# Mutating a nanobody against a bacterial N-acetyltransferase

The target is a bacterial N-acetyltransferase: MEGEFYIATEREKMDTPFIHKYLSENSYWAKGRTMELVLKSMENSLCFGVFNKNDQQVAFARLVTDYVVFAWLMDVFVDSEYASQGIGKMLVRHIVQLPELRNVNGIGLRTNDAHGFYEKFGFEKISEPQTWMLRKNK

The starting nanobody, numbered sequentially rather than by an antibody scheme, is: EVQLVESGGGLVQAGGSLRLSCAASGSNLGYSFNRWYRQAPGKQRELVASISPGGSTNYVDSVKGRFTISRDNAENTLYLQMNSLKPEDTAVYYCWDLPNPLGDEQYWGQGTQVTVSS

Here is the predicted structure of the unmutated complex.
């Protein structure tokens, strides 16, 4: 199982057509996102790809972080044809164990559907949501 | 627990129409990958149609233009509209739900029989 897939972070290994297609067409959170916006978000994130033995990309995630204070996990997905093979667990475990994040107090994310999955990695609902503020950009 | 209950099957004359429903509980289909499968007697279960969380649909060639997969998020129900039915469409039809491809869980309904008479 683990020998069948590997993680890489090099920008040049990322299959941007694959990532764009999933985010724009299959995701509920990024529906209609343009290639230009996908590329811009990737340029401003630490990107993770999971690849099979044939170097085809089967999963993606990106982390927005300054490595000191803030880390936010975004656009996490596994190709549905590769579901139930432990790829999501492999990807998230890798990210939460990154030594580069040793100074960051934690990693945040938003999800509508995967709370039980993330809880296995120590994520919890924010206990004091009133301490979070949002200014809508319109 | 996720539960999927299919309905809407039955006996229909060739050329007719049926609409299958799959009511889901324990899962929000609006965030899921969903599929309809079918299994004819003595044959392996085969994919018929799929719909992604974002609403993208795909169909096996034998049903393109005749079948439509759709989802009603307010009722948490998956549909398969089957038009221009043929005897070869006779099968038990199964609803399938993958609530979260990051995890390992997928779910099946018990199936509903569709019989198309010549």
């Amino acid at each position: 199982m683990e020998g069948e897939f590997y993680i890489a972070t090099e920008r040049e290994k990322m299959d941007t057509p694959f990532i764009h297609k999933y985010l724009s067409e299959n995701s509920y959170w990024a529906k209609g996102r343009t290639m230009e916006l996908v590329l811009k978000s990737m340029e401003n994130s630490l990107c993770f790809g999971v690849f099979n033995k044939n170097d085809q990309q089967v999963a993606f995630a990106r982390l927005v972080t300054d490595y000191v204070v803030f880390a936010w996990l975004m656009d996490v997905f596994v190709d549905s044809e590769y579901a139930s093979q432990g790829i999501g667990k492999m990807l998230v475990r890798h990210i939460v164990q990154l030594p580069e994040l040793r100074n960051v107090n934690g990693i945040g994310l938003r999800t509508n559907d995967a709370h039980g999955f993330y809880e296995k990695f120590g994520f919890e609902k924010i206990s004091e949501p009133q301490t979070w503020m949002l200014r809508k950009n319109k | 627990e996720v539960q999927l209950v299919e309905s809407g099957g039955g006996l229909v004359q060739a050329g007719g129409s049926l609409r299958l429903s799959c009511a889901a509980s324990g899962s929000n289909l609006g965030y899921s990958f969903n599929r309809w499968y079918r299994q004819a007697p003595g044959k392996q279960r085969e994919l018929v149609a799929s719909i992604s969380p974002g609403g993208s649909t795909n169909y096996v060639d034998s049903v393109k233009g005749r079948f439509t997969i759709s989802r009603d998020n307010a009722e948490n129900t998956l549909y398969l509209q089957m038009n221009s039915l043929k005897p070869e469409d006779t099968a038990v039809y199964y609803c399938w739900d993958l609530p979260n491809p990051l995890g390992d869980e997928q779910y099946w309904g018990q199936g509903t029989q569709v019989t198309v008479s010549s």

All structures and effects on binding described here are computed predictions, not laboratory measurements.

## CDR3 and the helix at target K89

D104E: predicted binding improves over the starting design. In the binder's CDR3, D104 forms a salt bridge with target K89. E104 gives that up, but hydrogen-bonds to the backbone of target G88 and K89 and lies against G86, G88, K89 and F117. Its backbone bond to target S84 survives, and binder Q106 gains a bond to that serine too. The extra methylene probably lets the carboxylate reach the start of a helix, where exposed backbone NH groups welcome a negative charge. This variant becomes the current lead.

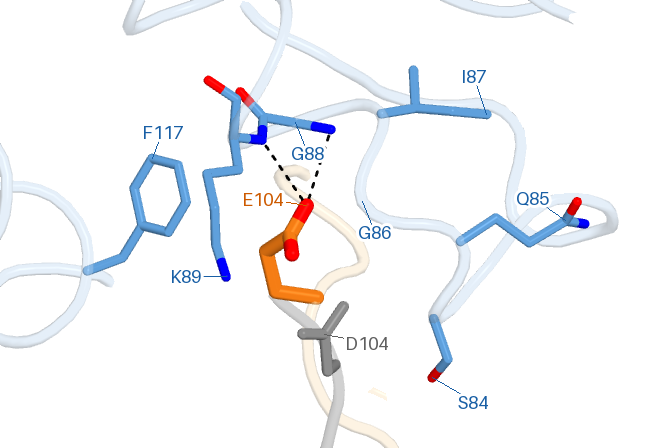
D104E near target S84, G88, K89 and F117, with the old side chain gray, the new one orange and the target's residues blue. Only one of the repeated predictions is pictured each time, with dashes for its possible hydrogen bonds; the text goes by what most predictions agree on, which may be fewer bonds.

## The CDR2 turn and the CDR3 backbone

The prediction is that P53A+G54L+S56M greatly weakens binding. In the current lead's CDR2, P53 rests on target N26 and Y28, the G54 backbone hydrogen-bonds to target N26 and K31, and S56 bonds to the backbone of target E25. The variant cannot be placed reliably, so its contacts are unknown. Proline and glycine often shape tight turns, and replacing both may distort this one.

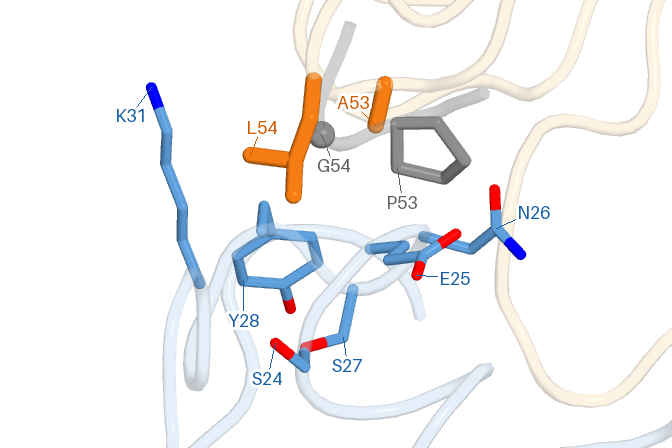
G54L and P53A beside target E25, N26, Y28 and K31.

What E104D+E105D+Q106R does to modelled binding is weaken it. Back at aspartate, binder position 104 keeps its backbone bond to target S84 but loses the helix contacts. Binder R106 only grazes S84, where Q106 makes a hydrogen bond, and position 105 contributes little either way. Elsewhere, binder L102 gains packing while R35, S56 and P101 each lose a contact. The result fits a need for glutamate's reach, though all three mutations may contribute.

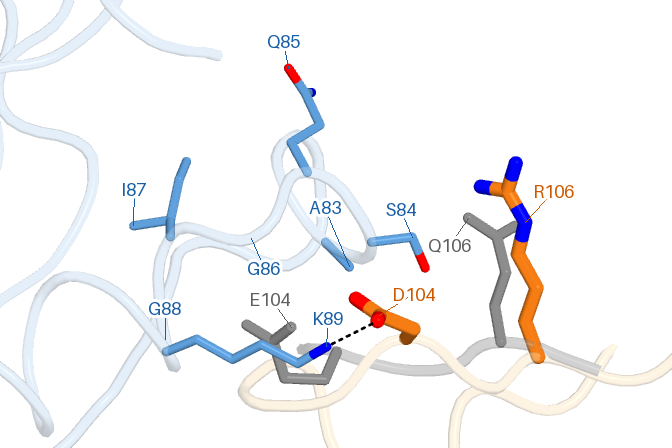
E104D and Q106R with target S84, G86, G88 and K89.

In silico, G54I+P101N should lower affinity for the target. Binder I54 leans on target E25 and K31 but lacks glycine's backbone bonds, and its neighbors S52, P53 and S56 each lose a contact. In CDR3, N101 retains proline's contacts with target W29, F77 and V78 and adds a bond to the V76 backbone. The losses cluster in CDR2, which suggests, without proving, that G54I is the costly change.

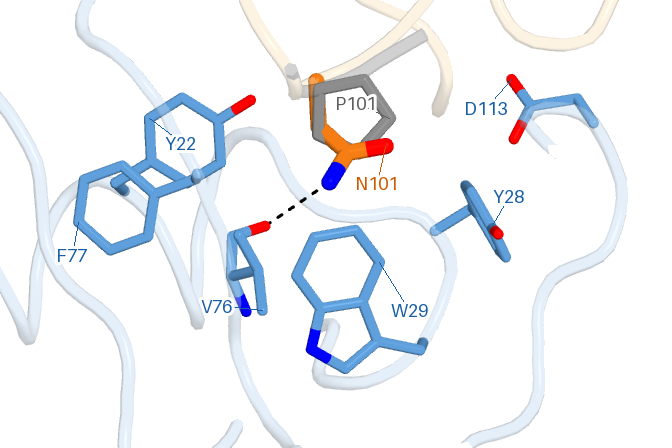
P101N among target Y28, W29, V76 and F77.

The G103S variant's engagement with the target is predicted to fade sharply. Binder G103 makes a backbone-to-backbone hydrogen bond with target S84, and with serine there, no dependable complex emerges. Serine could in principle make the same bond, so the contacts do not explain the loss.

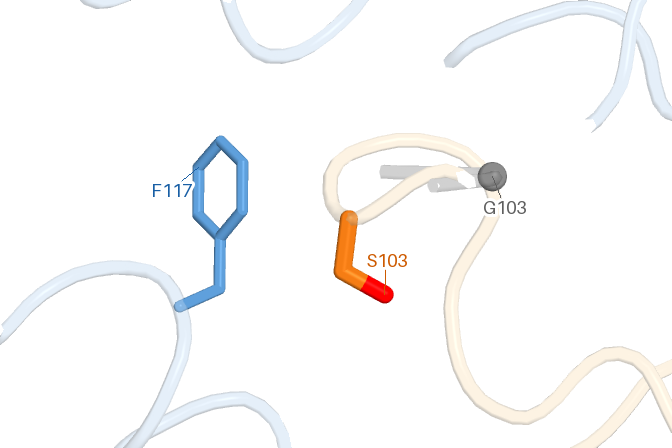
G103S laid onto the current lead's pose, near target F117.

## Hydrophobic contacts and their polar neighbors

N28D+F33L+L102V: computed binding deteriorates steeply versus the current lead, leaving the pose uncertain. In CDR1, N28 has no lasting target contact, but F33 sits against target Y22, N26 and S80. In CDR3, L102 nestles against target F117 and Y118. Shrinking two hydrophobic side chains may leave gaps at these aromatic surfaces, although an effect of the new charge cannot be excluded.

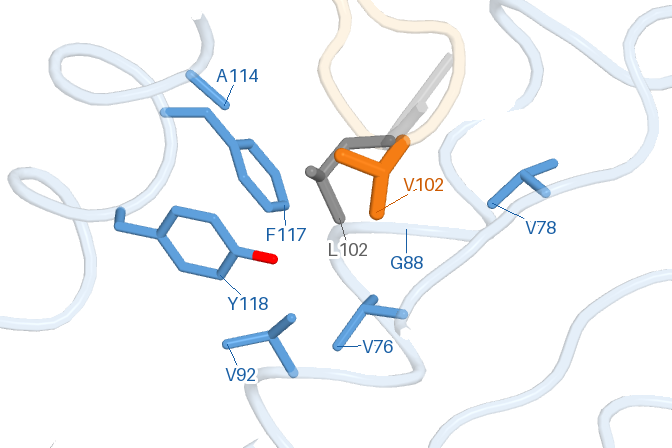
L102V among target V76, V78, F117 and Y118.

The expectation is that S52G+P99H weakens binding severely. Binder S52 touches target N26, while binder P99 only brushes target D113. The variant has no trustworthy placement, and such modest contacts hardly account for that. Adding a glycine and removing a proline both increase backbone freedom, so the loops may hold their shapes less well.

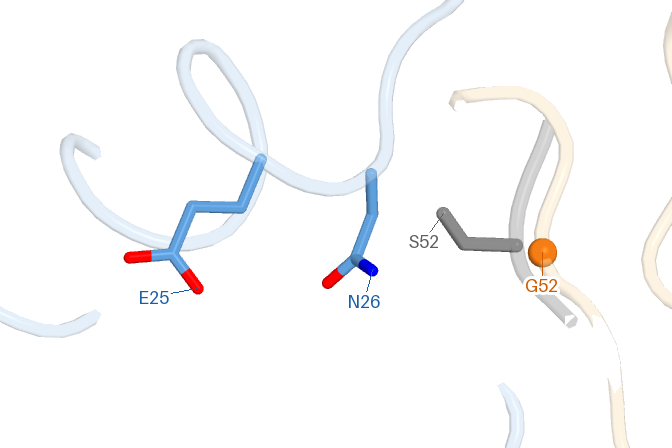
S52G next to target E25 and N26.

R35K+L98N+G103R weakens predicted binding greatly, and the new contacts cannot be established. In the current lead, R35 forms a salt bridge with target E81 and a hydrogen bond with S80, L98 covers target S80 and A83, and G103 bonds to target S84. Lysine offers fewer hydrogen-bond geometries than arginine, asparagine makes a nonpolar contact polar, and arginine at 103 adds considerable bulk. Any of these could be responsible.

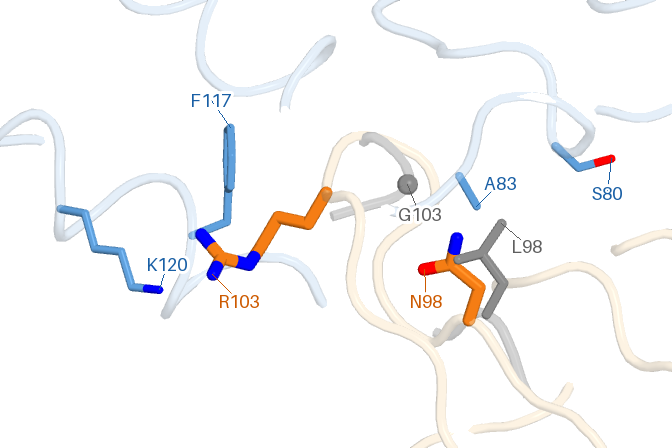
G103R and L98N laid onto the current lead's pose, with target S80, A83, F117 and K120.

## The surface around target Y22, N26 and V78

In silico, F33W+G103S should raise affinity for the target. Binder W33 keeps phenylalanine's packing on target Y22, N26 and S80 and adds a hydrogen bond to Y22, something its indole NH allows. Binder S103 retains the backbone bond to target S84, bonds to the V78 backbone and fits against V78 and A83.

G103S alone is strongly disfavored, so its effect evidently depends on its surroundings, and here tryptophan at 33 makes the difference. F33W is not tried alone, which leaves open whether the serine helps or is merely tolerated. Both mutations join D104E in the current lead.

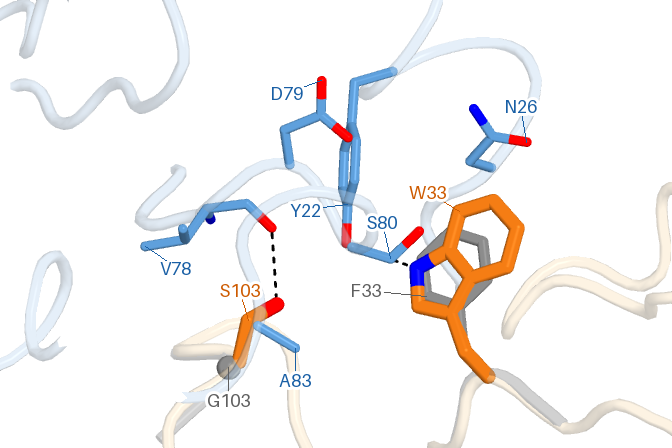
F33W and G103S with target Y22, N26, V78, S80 and A83.

The R35E+G54N+P101D variant's modelled engagement falls drastically, with no settled pose. R35E puts a negative charge where the binder's arginine pairs with target E81, plausibly turning attraction into repulsion. The variant also replaces the CDR2 glycine that bonds to target N26 and K31, and the proline lying on target W29 and F77, so the charge reversal cannot take sole blame.

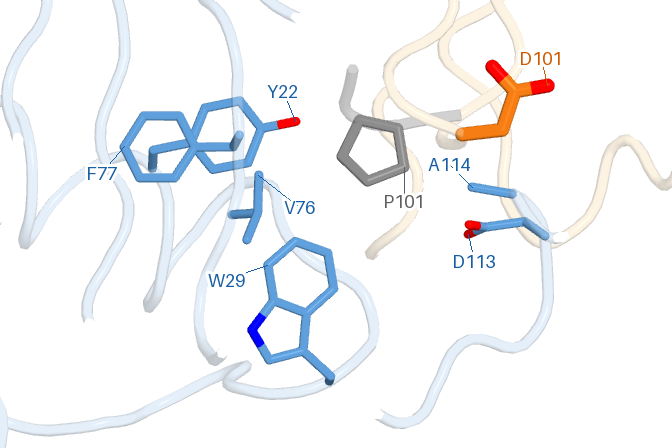
P101D laid onto the current lead's pose, near target Y22, W29, F77 and D113.

S52L: predicted binding drops far below that of the current lead. Binder S52 tucks against target N26, and with leucine the complex can no longer be modelled with confidence. This single mutation isolates the position. A reasonable inference is that the site suits a small polar side chain and cannot accommodate a larger, oily one.

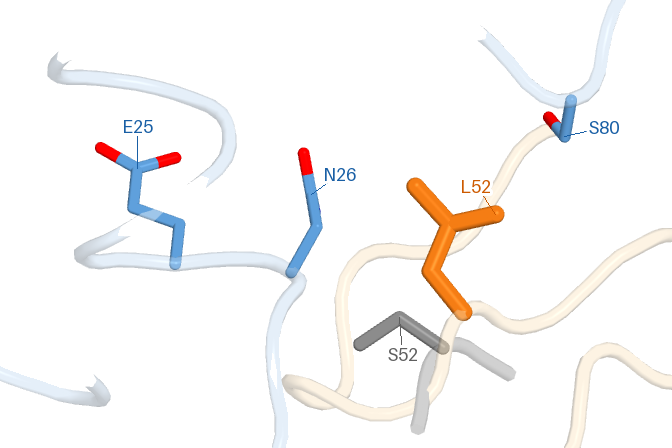
S52L beside target E25, N26 and S80.

## Around target Y28 and A83

The prediction is that Y31I+P53L+S103Y weakens binding by a wide margin. Binder Y31 lies across target Y28, N112 and D113, binder P53 also meets Y28, and binder S103 fits against target V78 and A83. No reliable pose shows what replaces these contacts. The variant may lose two supports for target Y28 while forcing a large ring into a space suited to serine.

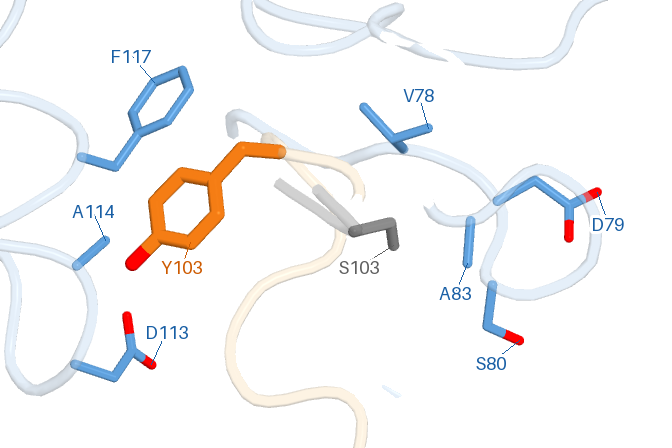
S103Y laid onto the current lead's pose, among target V78, A83, D113 and F117.

What L98V+P101E+Q106V does to computed binding is strengthen it. Binder E101 preserves proline's packing on target W29 and F77 and its backbone bond to V78, while adding packing and a hydrogen bond with Y28. Glutamate's methylenes can lie along aromatic rings while its tip accepts a bond from a tyrosine hydroxyl.

Binder V98 lets go of target S80 but stays on A83. V106 joins it there and bonds to target S84 through its backbone. Binder N100 loses its packing on target D113 and A114, and binder E104 its backbone bond to S84. The gains apparently outweigh these losses, though no one mutation can be credited. All three enter the current lead.

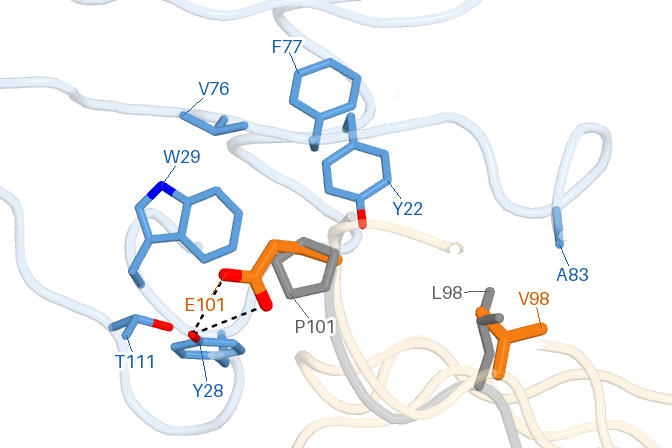
P101E and L98V with target Y28, W29, F77 and A83.

In silico, Y31F+G54F should lower affinity substantially. Y31F removes only a hydroxyl from the binder ring that meets target Y28, N112 and D113, whereas G54F inserts a bulky ring where the binder backbone bonds to target N26 and K31. The pose is too uncertain to read. Every variant replacing G54 fares worse, which makes it the likelier culprit, although it never changes alone.

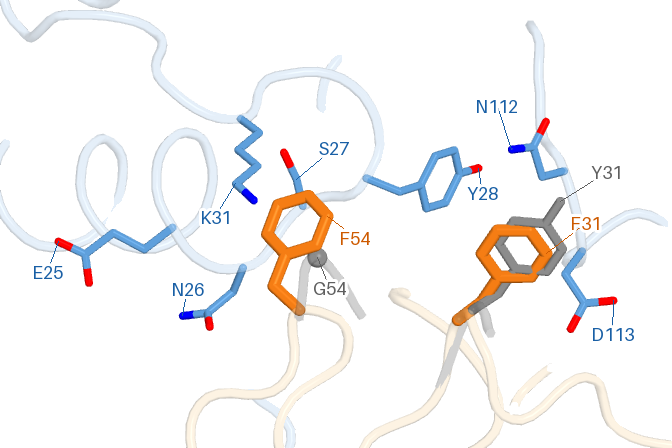
G54F and Y31F near target N26, Y28, K31, N112 and D113.

The Y31D variant's engagement with the target is expected to fade markedly. Binder D31 still touches target Y28 and D113, but loses N112 and brings its negative charge close to that of D113. Binder E101 also loses its contacts with target Y28 and W29, bonding instead to Y22 and the V78 backbone, while binder N100 gains a bond to D113. Repulsion and lost aromatic packing probably outweigh the new hydrogen bonds. The current lead stands.

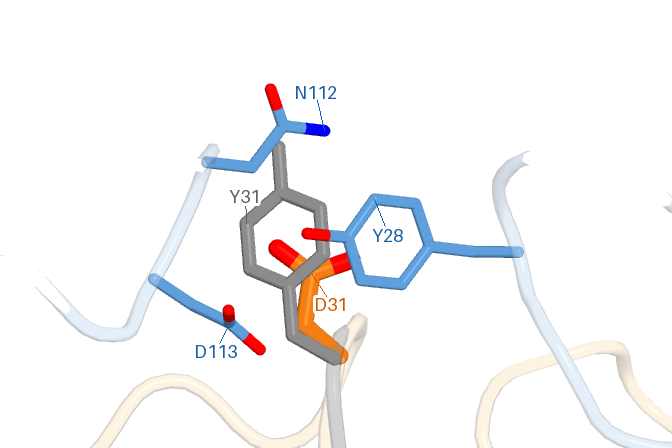
Y31D with target Y28, N112 and D113.

## The whole interface

The best design carries F33W+L98V+P101E+G103S+D104E+Q106V. Its interface is modelled with confidence, and it is predicted to bind far better than the starting nanobody.

Its sequence is: EVQLVESGGGLVQAGGSLRLSCAASGSNLGYSWNRWYRQAPGKQRELVASISPGGSTNYVDSVKGRFTISRDNAENTLYLQMNSLKPEDTAVYYCWDVPNELSEEVYWGQGTQVTVSS

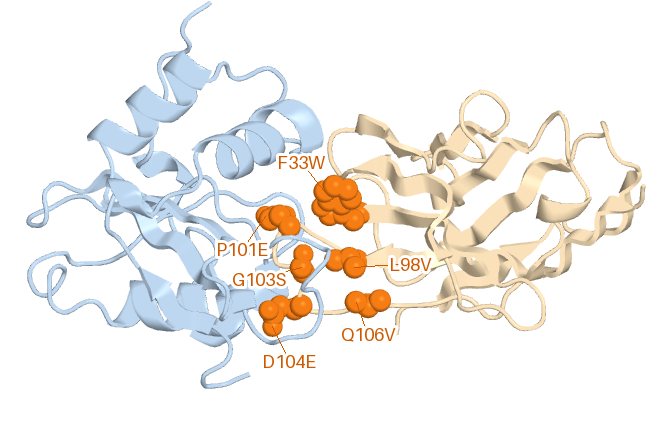
The final complex, with the target pale blue, the binder pale orange and the side chains that differ from the start as orange spheres.

In CDR3, the predictions favor a glutamate at 104 long enough to reach the helix backbone at target G88 and K89, and they keep leucine at 102 against target F117 and Y118. Glutamate at 101, on target Y28, W29 and F77, is favored as a set with valines at 98 and 106 on target A83. Serine at 103 is favored only alongside W33.

In CDR1, the preferred side chains are tyrosine at 31 across target Y28, N112 and D113, a large hydrogen-bonding aromatic at 33 for target Y22, and arginine at 35 opposite target E81. CDR2 fares best unchanged, with the compact S52, P53, G54 and S56 following the target surface around E25 and N26.

The predictions argue most directly against an acidic residue at binder position 31, a bulky hydrophobic one at 52, and S103 without W33. Less directly, because the evidence comes from combined mutations, they discourage replacing G54 or P53, reversing the charge at 35, shrinking 33 or 102, and putting a large side chain at 103.